# Nanobody variants against YddM

The target was the putative HTH-type transcriptional regulator YddM from Brevundimonas.

Target sequence: MTKMTAPTHPGEIIRDHILPAFGLTIVSAAEALGVARPGFNTMLNGKRALTHEMALKIEALTGVSAEMLTNAQNEYDLAEARARKREIVAGIKKLQPIAA

Starting nanobody, numbered sequentially along the chain: QVQLQESGGGLVQPGGSLRLSCAASGFTSDKDPMYWVRQAPEKGLEWVSTIIPFLDITYYKDSVKGRFTVSRDNAKNTLYLQMNSLKPEDAAQYYCAKIEPEKDKDGTTDYDKEYRGQGTQVTVSS

The two are predicted to dock like this:
Amino acid sequence: MTKMTAPTHPGEIIRDHILPAFGLTIVSAAEALGVARPGFNTMLNGKRALTHEMALKIEALTGVSAEMLTNAQNEYDLAEARARKREIVAGIKKLQPIAA
Amino acid sequence: QVQLQESGGGLVQPGGSLRLSCAASGFTSDKDPMYWVRQAPEKGLEWVSTIIPFLDITYYKDSVKGRFTVSRDNAKNTLYLQMNSLKPEDAAQYYCAKIEPEKDKDGTTDYDKEYRGQGTQVTVSS
Repeated sequence: MTKMTAPTHPGEIIRDHILPAFGLTIVSAAEALGVARPGFNTMLNGKRALTHEMALKIEALTGVSAEMLTNAQNEYDLAEARARKREIVAGIKKLQPIAA
Repeated sequence: QVQLQESGGGLVQPGGSLRLSCAASGFTSDKDPMYWVRQAPEKGLEWVSTIIPFLDITYYKDSVKGRFTVSRDNAKNTLYLQMNSLKPEDAAQYYCAKIEPEKDKDGTTDYDKEYRGQGTQVTVSS
């Protein structure tokens, strides 16, 4: 990686930078958000996507922008897909302006 | 092991200023958030200010906004709280604090711990 780093999963941002900033442990955050801890923990470790609903809950709890969090998820997802680009775009031919 | 040590407290007159310091060691990232809390006698802990270096964000309790400034010197691994225009209601034991995740061998986190120093006393004479 010369000048580009892999995007950070929003779950890891919440786990490492947002919840601790407000004195919240994983357990107390799950309680405050009204969510089950195992699924919440899976998201915080970057193994499950942050949903729009969860982003809004985090925003309500902390004031940190749901838009910032959902944008981070989108960037993460696209980076993961680009790593598999050859498989994804196999057999697709680029169109010419008049149709090729 | 995370270790936090506050200093810089003392006695000041109303309207005076103090700068609190929190020397920190034993954690893995200077991008980790930290926060200040305070406790007056026979009262619970009250959150004062937070710094989130990774997001370049600071937060303040409304009653201290404009008077207090949280900052961090990464080279010294030290958190600061500059307190100006001090009022009698600001008198308290001040603590810096940090939550540190307990990462498993595969880098996942199932548990975390709060660390807090021993505190430094701020007294405002009226």

All structures were computer models, and the effects on binding were predicted from them rather than measured.

Design 1. Y35→D in CDR1 and T50→I in CDR2 greatly decreased predicted affinity relative to the starting nanobody. Y35 had rested against target A21 and G23, while T50 had touched A21 and hydrogen-bonded to its backbone. The variant could not be placed reliably on the target. A charge beside these small residues and the loss of the threonine hydroxyl were both plausible costs.

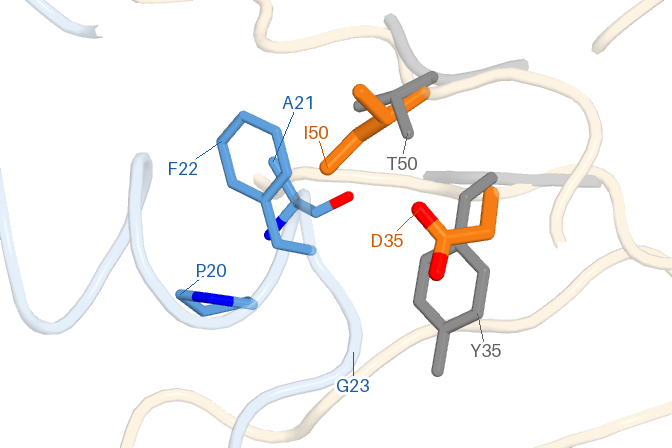
Y35→D and T50→I are overlaid on the starting pose by target P20, A21, F22 and G23, with old side chains gray, new ones orange and target residues blue. In every panel, a dashed line is a polar contact in that particular model; the text follows the consensus of the predictions, so the two can differ.

Design 2. With I99→G and T109→P, both in CDR3, predicted affinity decreased. I99 had covered target P20, G23 and L24. T109 had leaned on target R15 and I26, and its backbone had hydrogen-bonded to N41 and N45. The new pose was uncertain, but glycine removed a nonpolar side chain, and proline, which is rigid and lacks an amide hydrogen, may have disturbed those bonds.

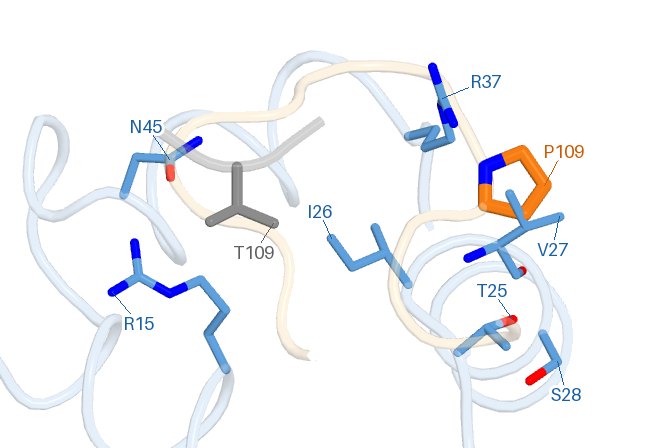
T109→P is overlaid on the starting pose near target R15, I26, V27 and N45.

Design 3. The CDR3 swaps I99→V and D112→V greatly increased predicted affinity, and this design became the running best. D112 had touched target T25 and I26 and hydrogen-bonded to the I26 backbone. Now the pose shifted, and both valines lay against target P20. In CDR2, L55 reached target I13, I57 met V64, and Y59 hydrogen-bonded to the T62 backbone, while binder Y35 left G23 and T50 left A21. Better nonpolar packing may have outweighed the lost contacts, though neither swap could be credited alone.

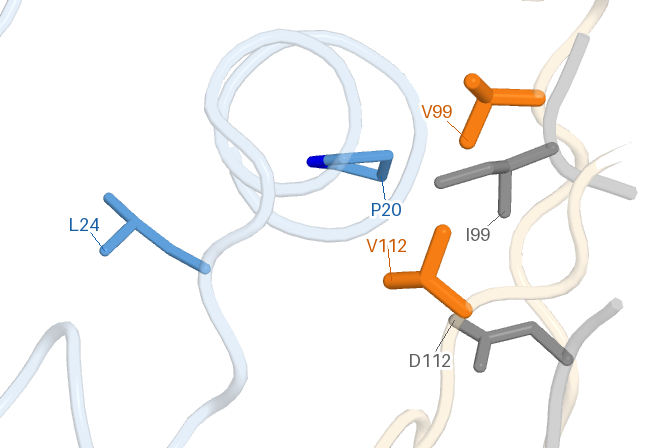
I99→V and D112→V appear by target P20 and L24, with the old binder laid onto the new pose.

Design 4. Combining I52→N in CDR2 with P101→K in CDR3 caused a large decrease in predicted affinity. I52 had sat against H17 and A21 on a target helix, and P101 against target D16. No dependable pose emerged. Asparagine was perhaps too polar for its site, and any attraction between lysine and D16 was evidently not enough to rescue the pair.

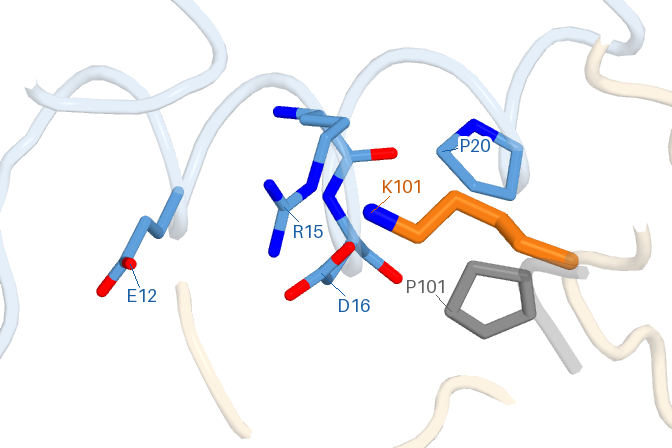
P101→K is shown on the earlier pose with target E12, R15, D16 and P20.

Design 5. Predicted affinity decreased sharply with P33→F in CDR1 and T109→Y in CDR3. P33 had fitted against target H17 and A21, and T109 against R15. The new contacts could not be established, but a large aromatic ring may have been too much for either site, particularly where the compact proline met the helix.

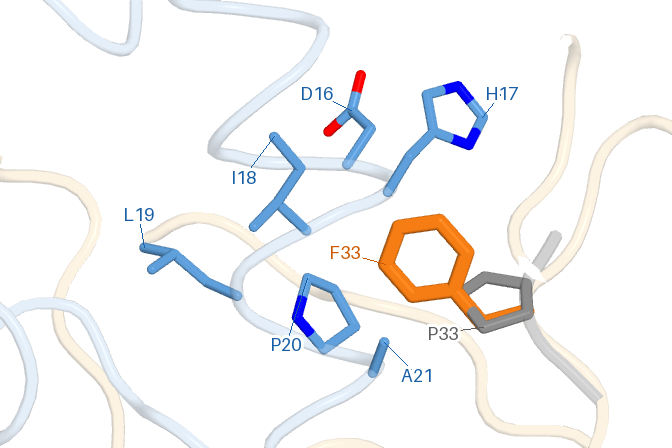
P33→F is shown on the earlier pose near target H17, P20 and A21.

Design 6. F54→S in CDR2 and T109→G in CDR3 decreased predicted affinity by a wide margin. F54 had lain against target I13 and H17. Serine still touched H17 and added a hydrogen bond to it, but no longer reached I13. G109 gave up target R15 and only grazed T25 and V27. The new hydrogen bond seemed a poor exchange for the lost packing.

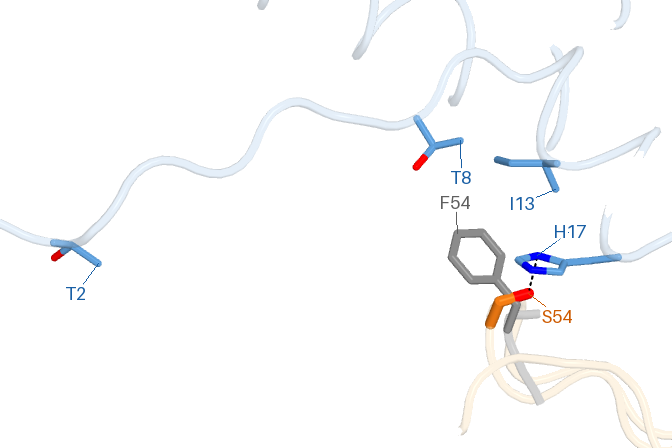
F54→S appears with target T2, T8, I13 and H17.

Design 7. After P101→Q and T109→V in CDR3, predicted affinity was essentially unchanged. Where P101 had touched target D16, glutamine lay against P20 and hydrogen-bonded to the backbones of R15 and L24. Valine, similar in shape to threonine, kept the R15 contact, and binder K103 gained a salt bridge to D16. The new polar contacts may only have repaid the cost of shedding water. Design 3 remained the running best.

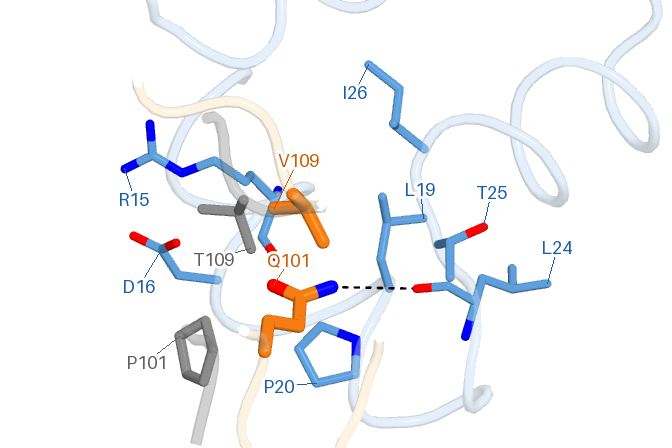
P101→Q and T109→V appear with target R15, D16, P20 and L24.

Design 8. Swapping I52→H in CDR2 and D110→M in CDR3 strongly decreased predicted affinity. I52 had been seated against target H17 and A21, whereas D110 had only skimmed T25, I26 and V27. The model gave no trustworthy placement. As in design 4, a more polar residue at binder position 52 was a possible cause, although the other swap could have contributed.

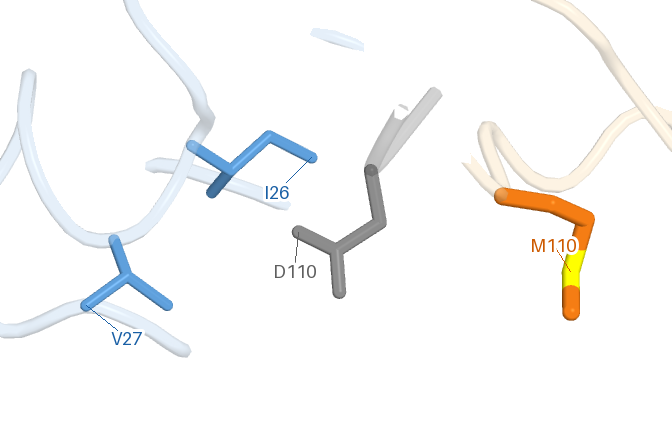
D110→M is overlaid on the earlier pose beside target I26 and V27.

Design 9. The CDR2 pair I52→L and F54→W brought a steep decrease in predicted affinity. The original residues had both contacted target H17, with I52 also on A21 and F54 on I13. The replacements were still hydrophobic, yet the binding pose was unresolved. This suggested that branching and ring size mattered along this helix, beyond nonpolar character alone.

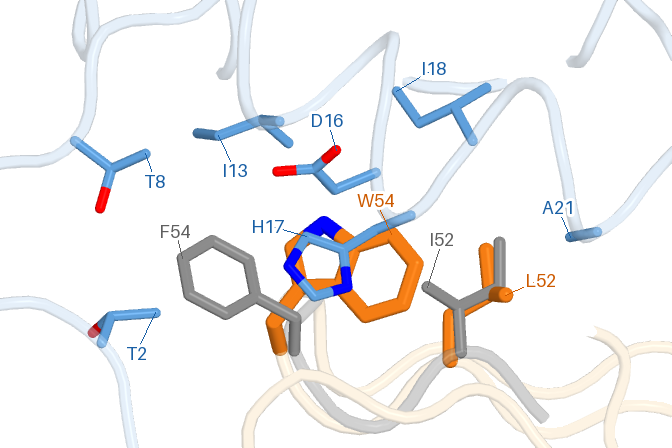
I52→L and F54→W are overlaid on the earlier pose near target I13, H17, I18 and A21.

Design 10. Predicted affinity decreased greatly when L55→S in CDR2 accompanied T109→Y in CDR3. L55 had occupied a hydrophobic patch formed by target I13, I18 and M68, and T109 had touched R15. The variant's pose was unreliable. Serine was probably too small and polar for that patch, but the tyrosine, shared with design 5, was also suspect.

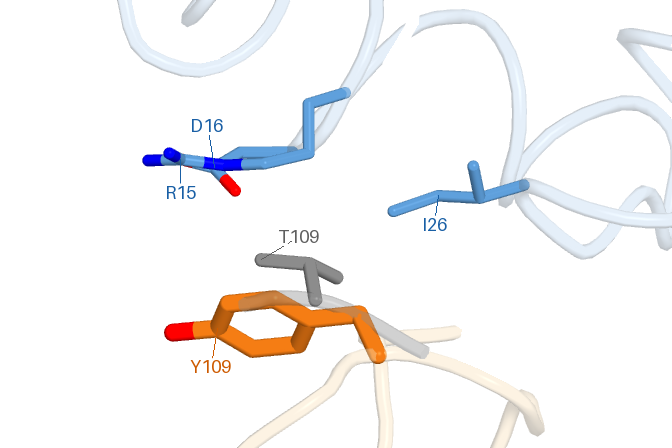
T109→Y appears with target R15, D16 and I26.

Design 11. P101→D and D110→N in CDR3 produced a large decrease in predicted affinity. The proline's contact with target D16 gave way to a carboxylate close to that acidic residue. N110 settled against target T25, which D110 had only brushed. Repulsion between the negative charges was the likeliest explanation, consistent with the tolerance of neutral glutamine at 101 in design 7.

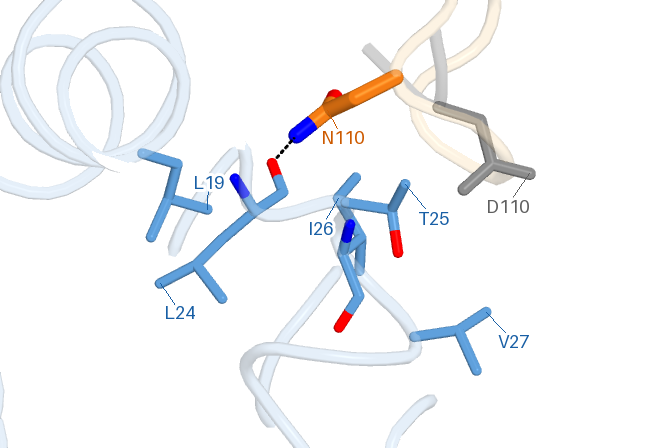
D110→N appears with target L24, T25, I26 and V27.

Design 12. With T109→G and Y111→D in CDR3, predicted affinity increased, and both swaps were carried forward in the new running best. G109 left target R15 and only brushed T25 and V27. D111 grazed T25, whereas the tyrosine had made no steady contact. As the pose shifted, binder E102 met target I26 and hydrogen-bonded to its backbone, and the backbone of binder K105 bonded to N41. The benefit thus seemed indirect, perhaps through a rearranged loop. Since design 6 also contained T109→G, its decrease now pointed more toward F54→S.

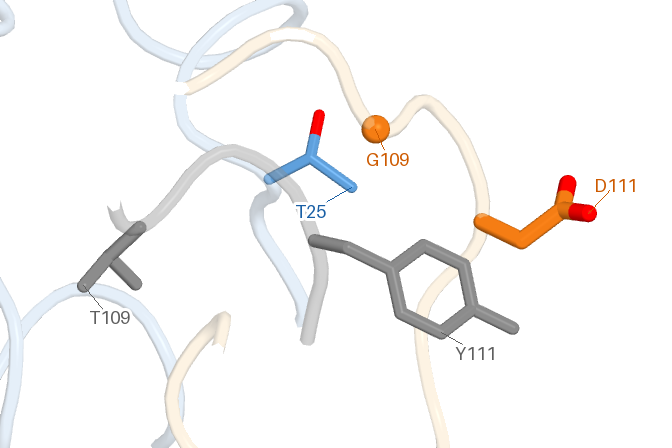
T109→G and Y111→D appear by target T25, with the old binder laid onto the new pose.

Design 13. P33→E in CDR1 together with D110→N in CDR3 sharply decreased predicted affinity. P33 had nestled against target H17, P20 and A21, while D110 had hardly reached T25. No clear pose was obtained. A long, charged side chain probably suited this close nonpolar contact poorly, and designs 5 and 13 were both consistent with a need for something compact at 33.

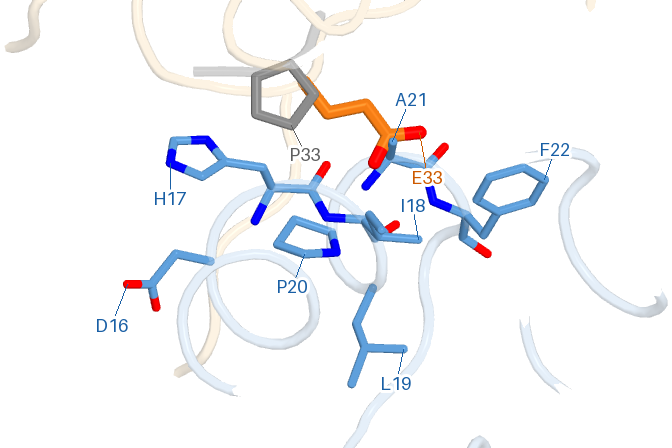
P33→E is shown on the earlier pose near target D16, H17, P20 and A21.

Design 14. Y59→L in CDR2 and V99→W in CDR3 greatly decreased predicted affinity. Y59 had lain against target F22 and hydrogen-bonded to the T62 backbone, but leucine held no lasting contact. Tryptophan kept the valine's contact with target P20 and added G23, while binder P101 lost P20 and V112 lost G23. The bulky ring may have displaced its neighbours, compounding the loss of the tyrosine.

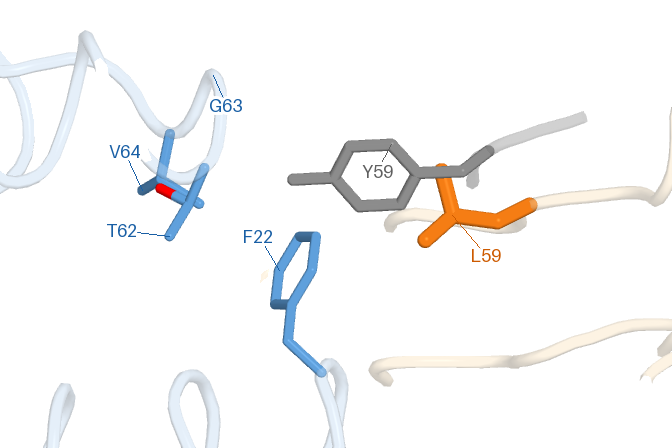
Y59→L appears with target F22, T62, G63 and V64.

Design 15. For Y59→V in CDR2 with E102→W in CDR3, the decrease in predicted affinity was large. The swaps removed the tyrosine that had engaged target F22 and T62 and the glutamate that had engaged I26. The resulting complex was too uncertain to interpret. Like leucine before it, valine lacked the tyrosine's reach and hydroxyl, and tryptophan may have disrupted the hydrogen bond to the I26 backbone.

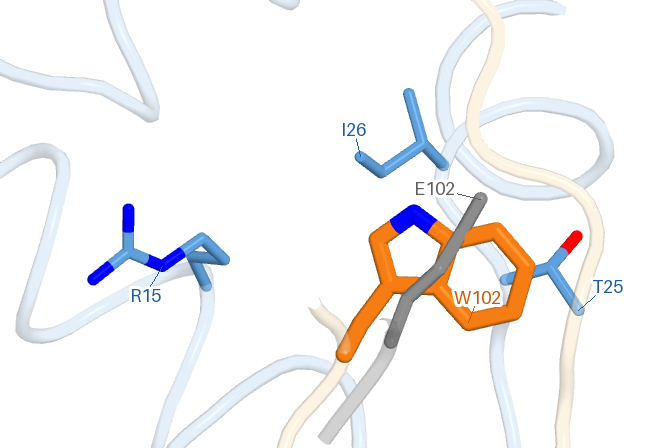
E102→W appears with target R15, T25 and I26.

Design 16. Predicted affinity decreased steeply after I52→L in CDR2 and G107→Q in CDR3. I52 had fitted against target H17 and A21, and G107 had passed lightly over I26, V27, R37 and N41. The variant had no convincing pose. A further decrease with leucine, after design 9, supported a preference for isoleucine's shape, though replacing glycine could also have crowded or strained the loop.

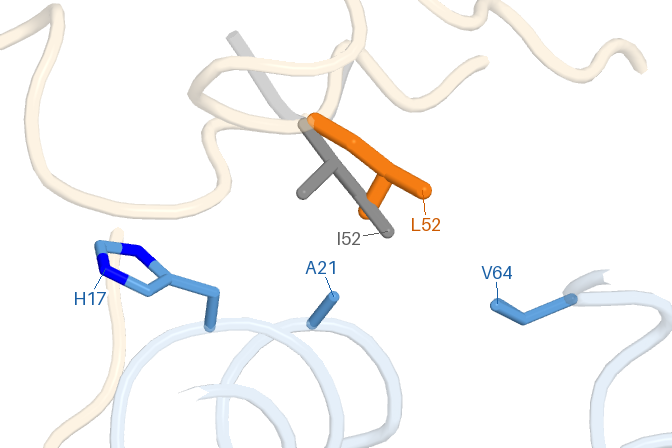
I52→L is overlaid on the earlier pose near target H17, A21 and V64.

Design 17. The CDR3 swaps E100→G and K105→R decreased predicted affinity. E100 had just reached target P20, and glycine made no steady contact. K105 had hydrogen-bonded through its backbone to target N41 and N45, whereas arginine bonded to the R15 backbone and lay against R15, P20 and I26. Meanwhile, binder P101 lost D16 and P20, and E102 lost its hydrogen bond to I26. The arginine's contacts apparently did not make up for the disturbance elsewhere in the loop.

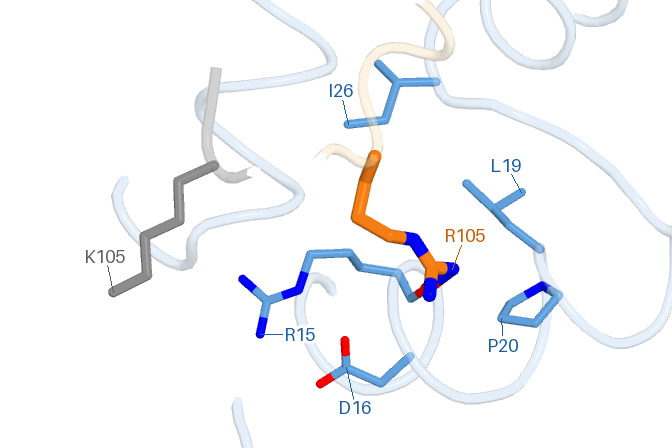
K105→R appears by target R15, D16, P20 and I26, with the old binder laid onto the new pose.

Design 18. Pairing F54→H in CDR2 with V99→G in CDR3 strongly decreased predicted affinity. F54 had covered target I13 and H17, and V99 had rested on P20. The variant could not be positioned with confidence. Histidine is smaller and more polar than phenylalanine, and glycine has no side chain, so nonpolar packing probably suffered at either or both sites.

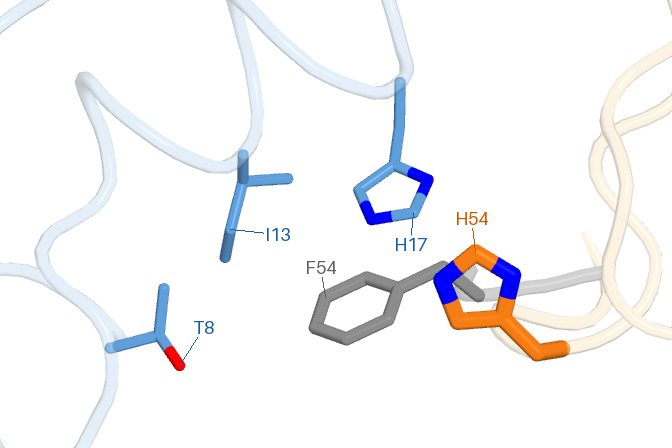
F54→H appears with target T8, I13 and H17.

Design 12 was the best overall, carrying I99→V, T109→G, Y111→D and D112→V. Its predicted affinity was far higher than that of the starting nanobody, and its interface was modelled with confidence.

Final sequence: QVQLQESGGGLVQPGGSLRLSCAASGFTSDKDPMYWVRQAPEKGLEWVSTIIPFLDITYYKDSVKGRFTVSRDNAKNTLYLQMNSLKPEDAAQYYCAKVEPEKDKDGTGDDVKEYRGQGTQVTVSS

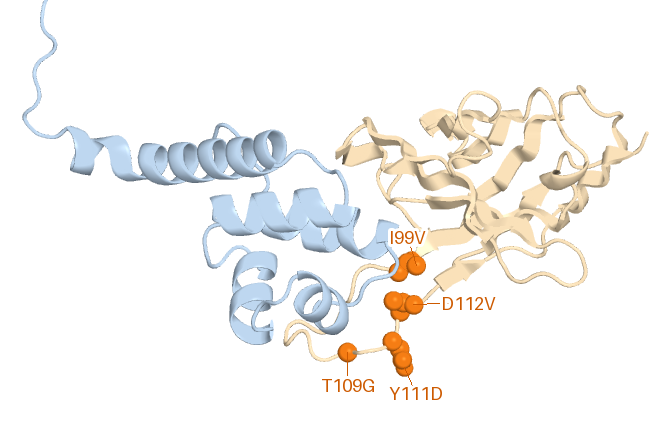
The whole final complex is shown with the target pale blue, the binder pale orange and the side chains that differ from the start as orange spheres.

The predictions favored a binder with closely fitted nonpolar side chains along the target helix that includes I13, H17, P20 and A21. In the binder, this meant compact P33 and branched I52 against H17 and A21, aromatic F54 against I13 and H17, and L55 in the patch of I13, I18 and M68. Binder I57 extended this surface to V64, Y59 supplied a ring for F22 and a hydrogen bond to the T62 backbone, and the K31 backbone bonded to H17.

In CDR3, the predictions favored modest hydrophobic residues, with V99 on target P20, P101 on D16 and P20, and V112 on G23 and L24. Glutamine at 101 was tolerated in one pairing. Binder G109 and D111 barely met the target but accompanied a pose in which E102 hydrogen-bonded to the I26 backbone, and the backbones of K105 and D106 together engaged target R37, N41 and N45.

The predictions disfavored polar or reshaped replacements at binder positions 33, 52, 54, 55 and 59, glycine or tryptophan at 99, and a negative charge at 101 beside target D16. Because the swaps always came in pairs, these preferences for individual positions remained inferences.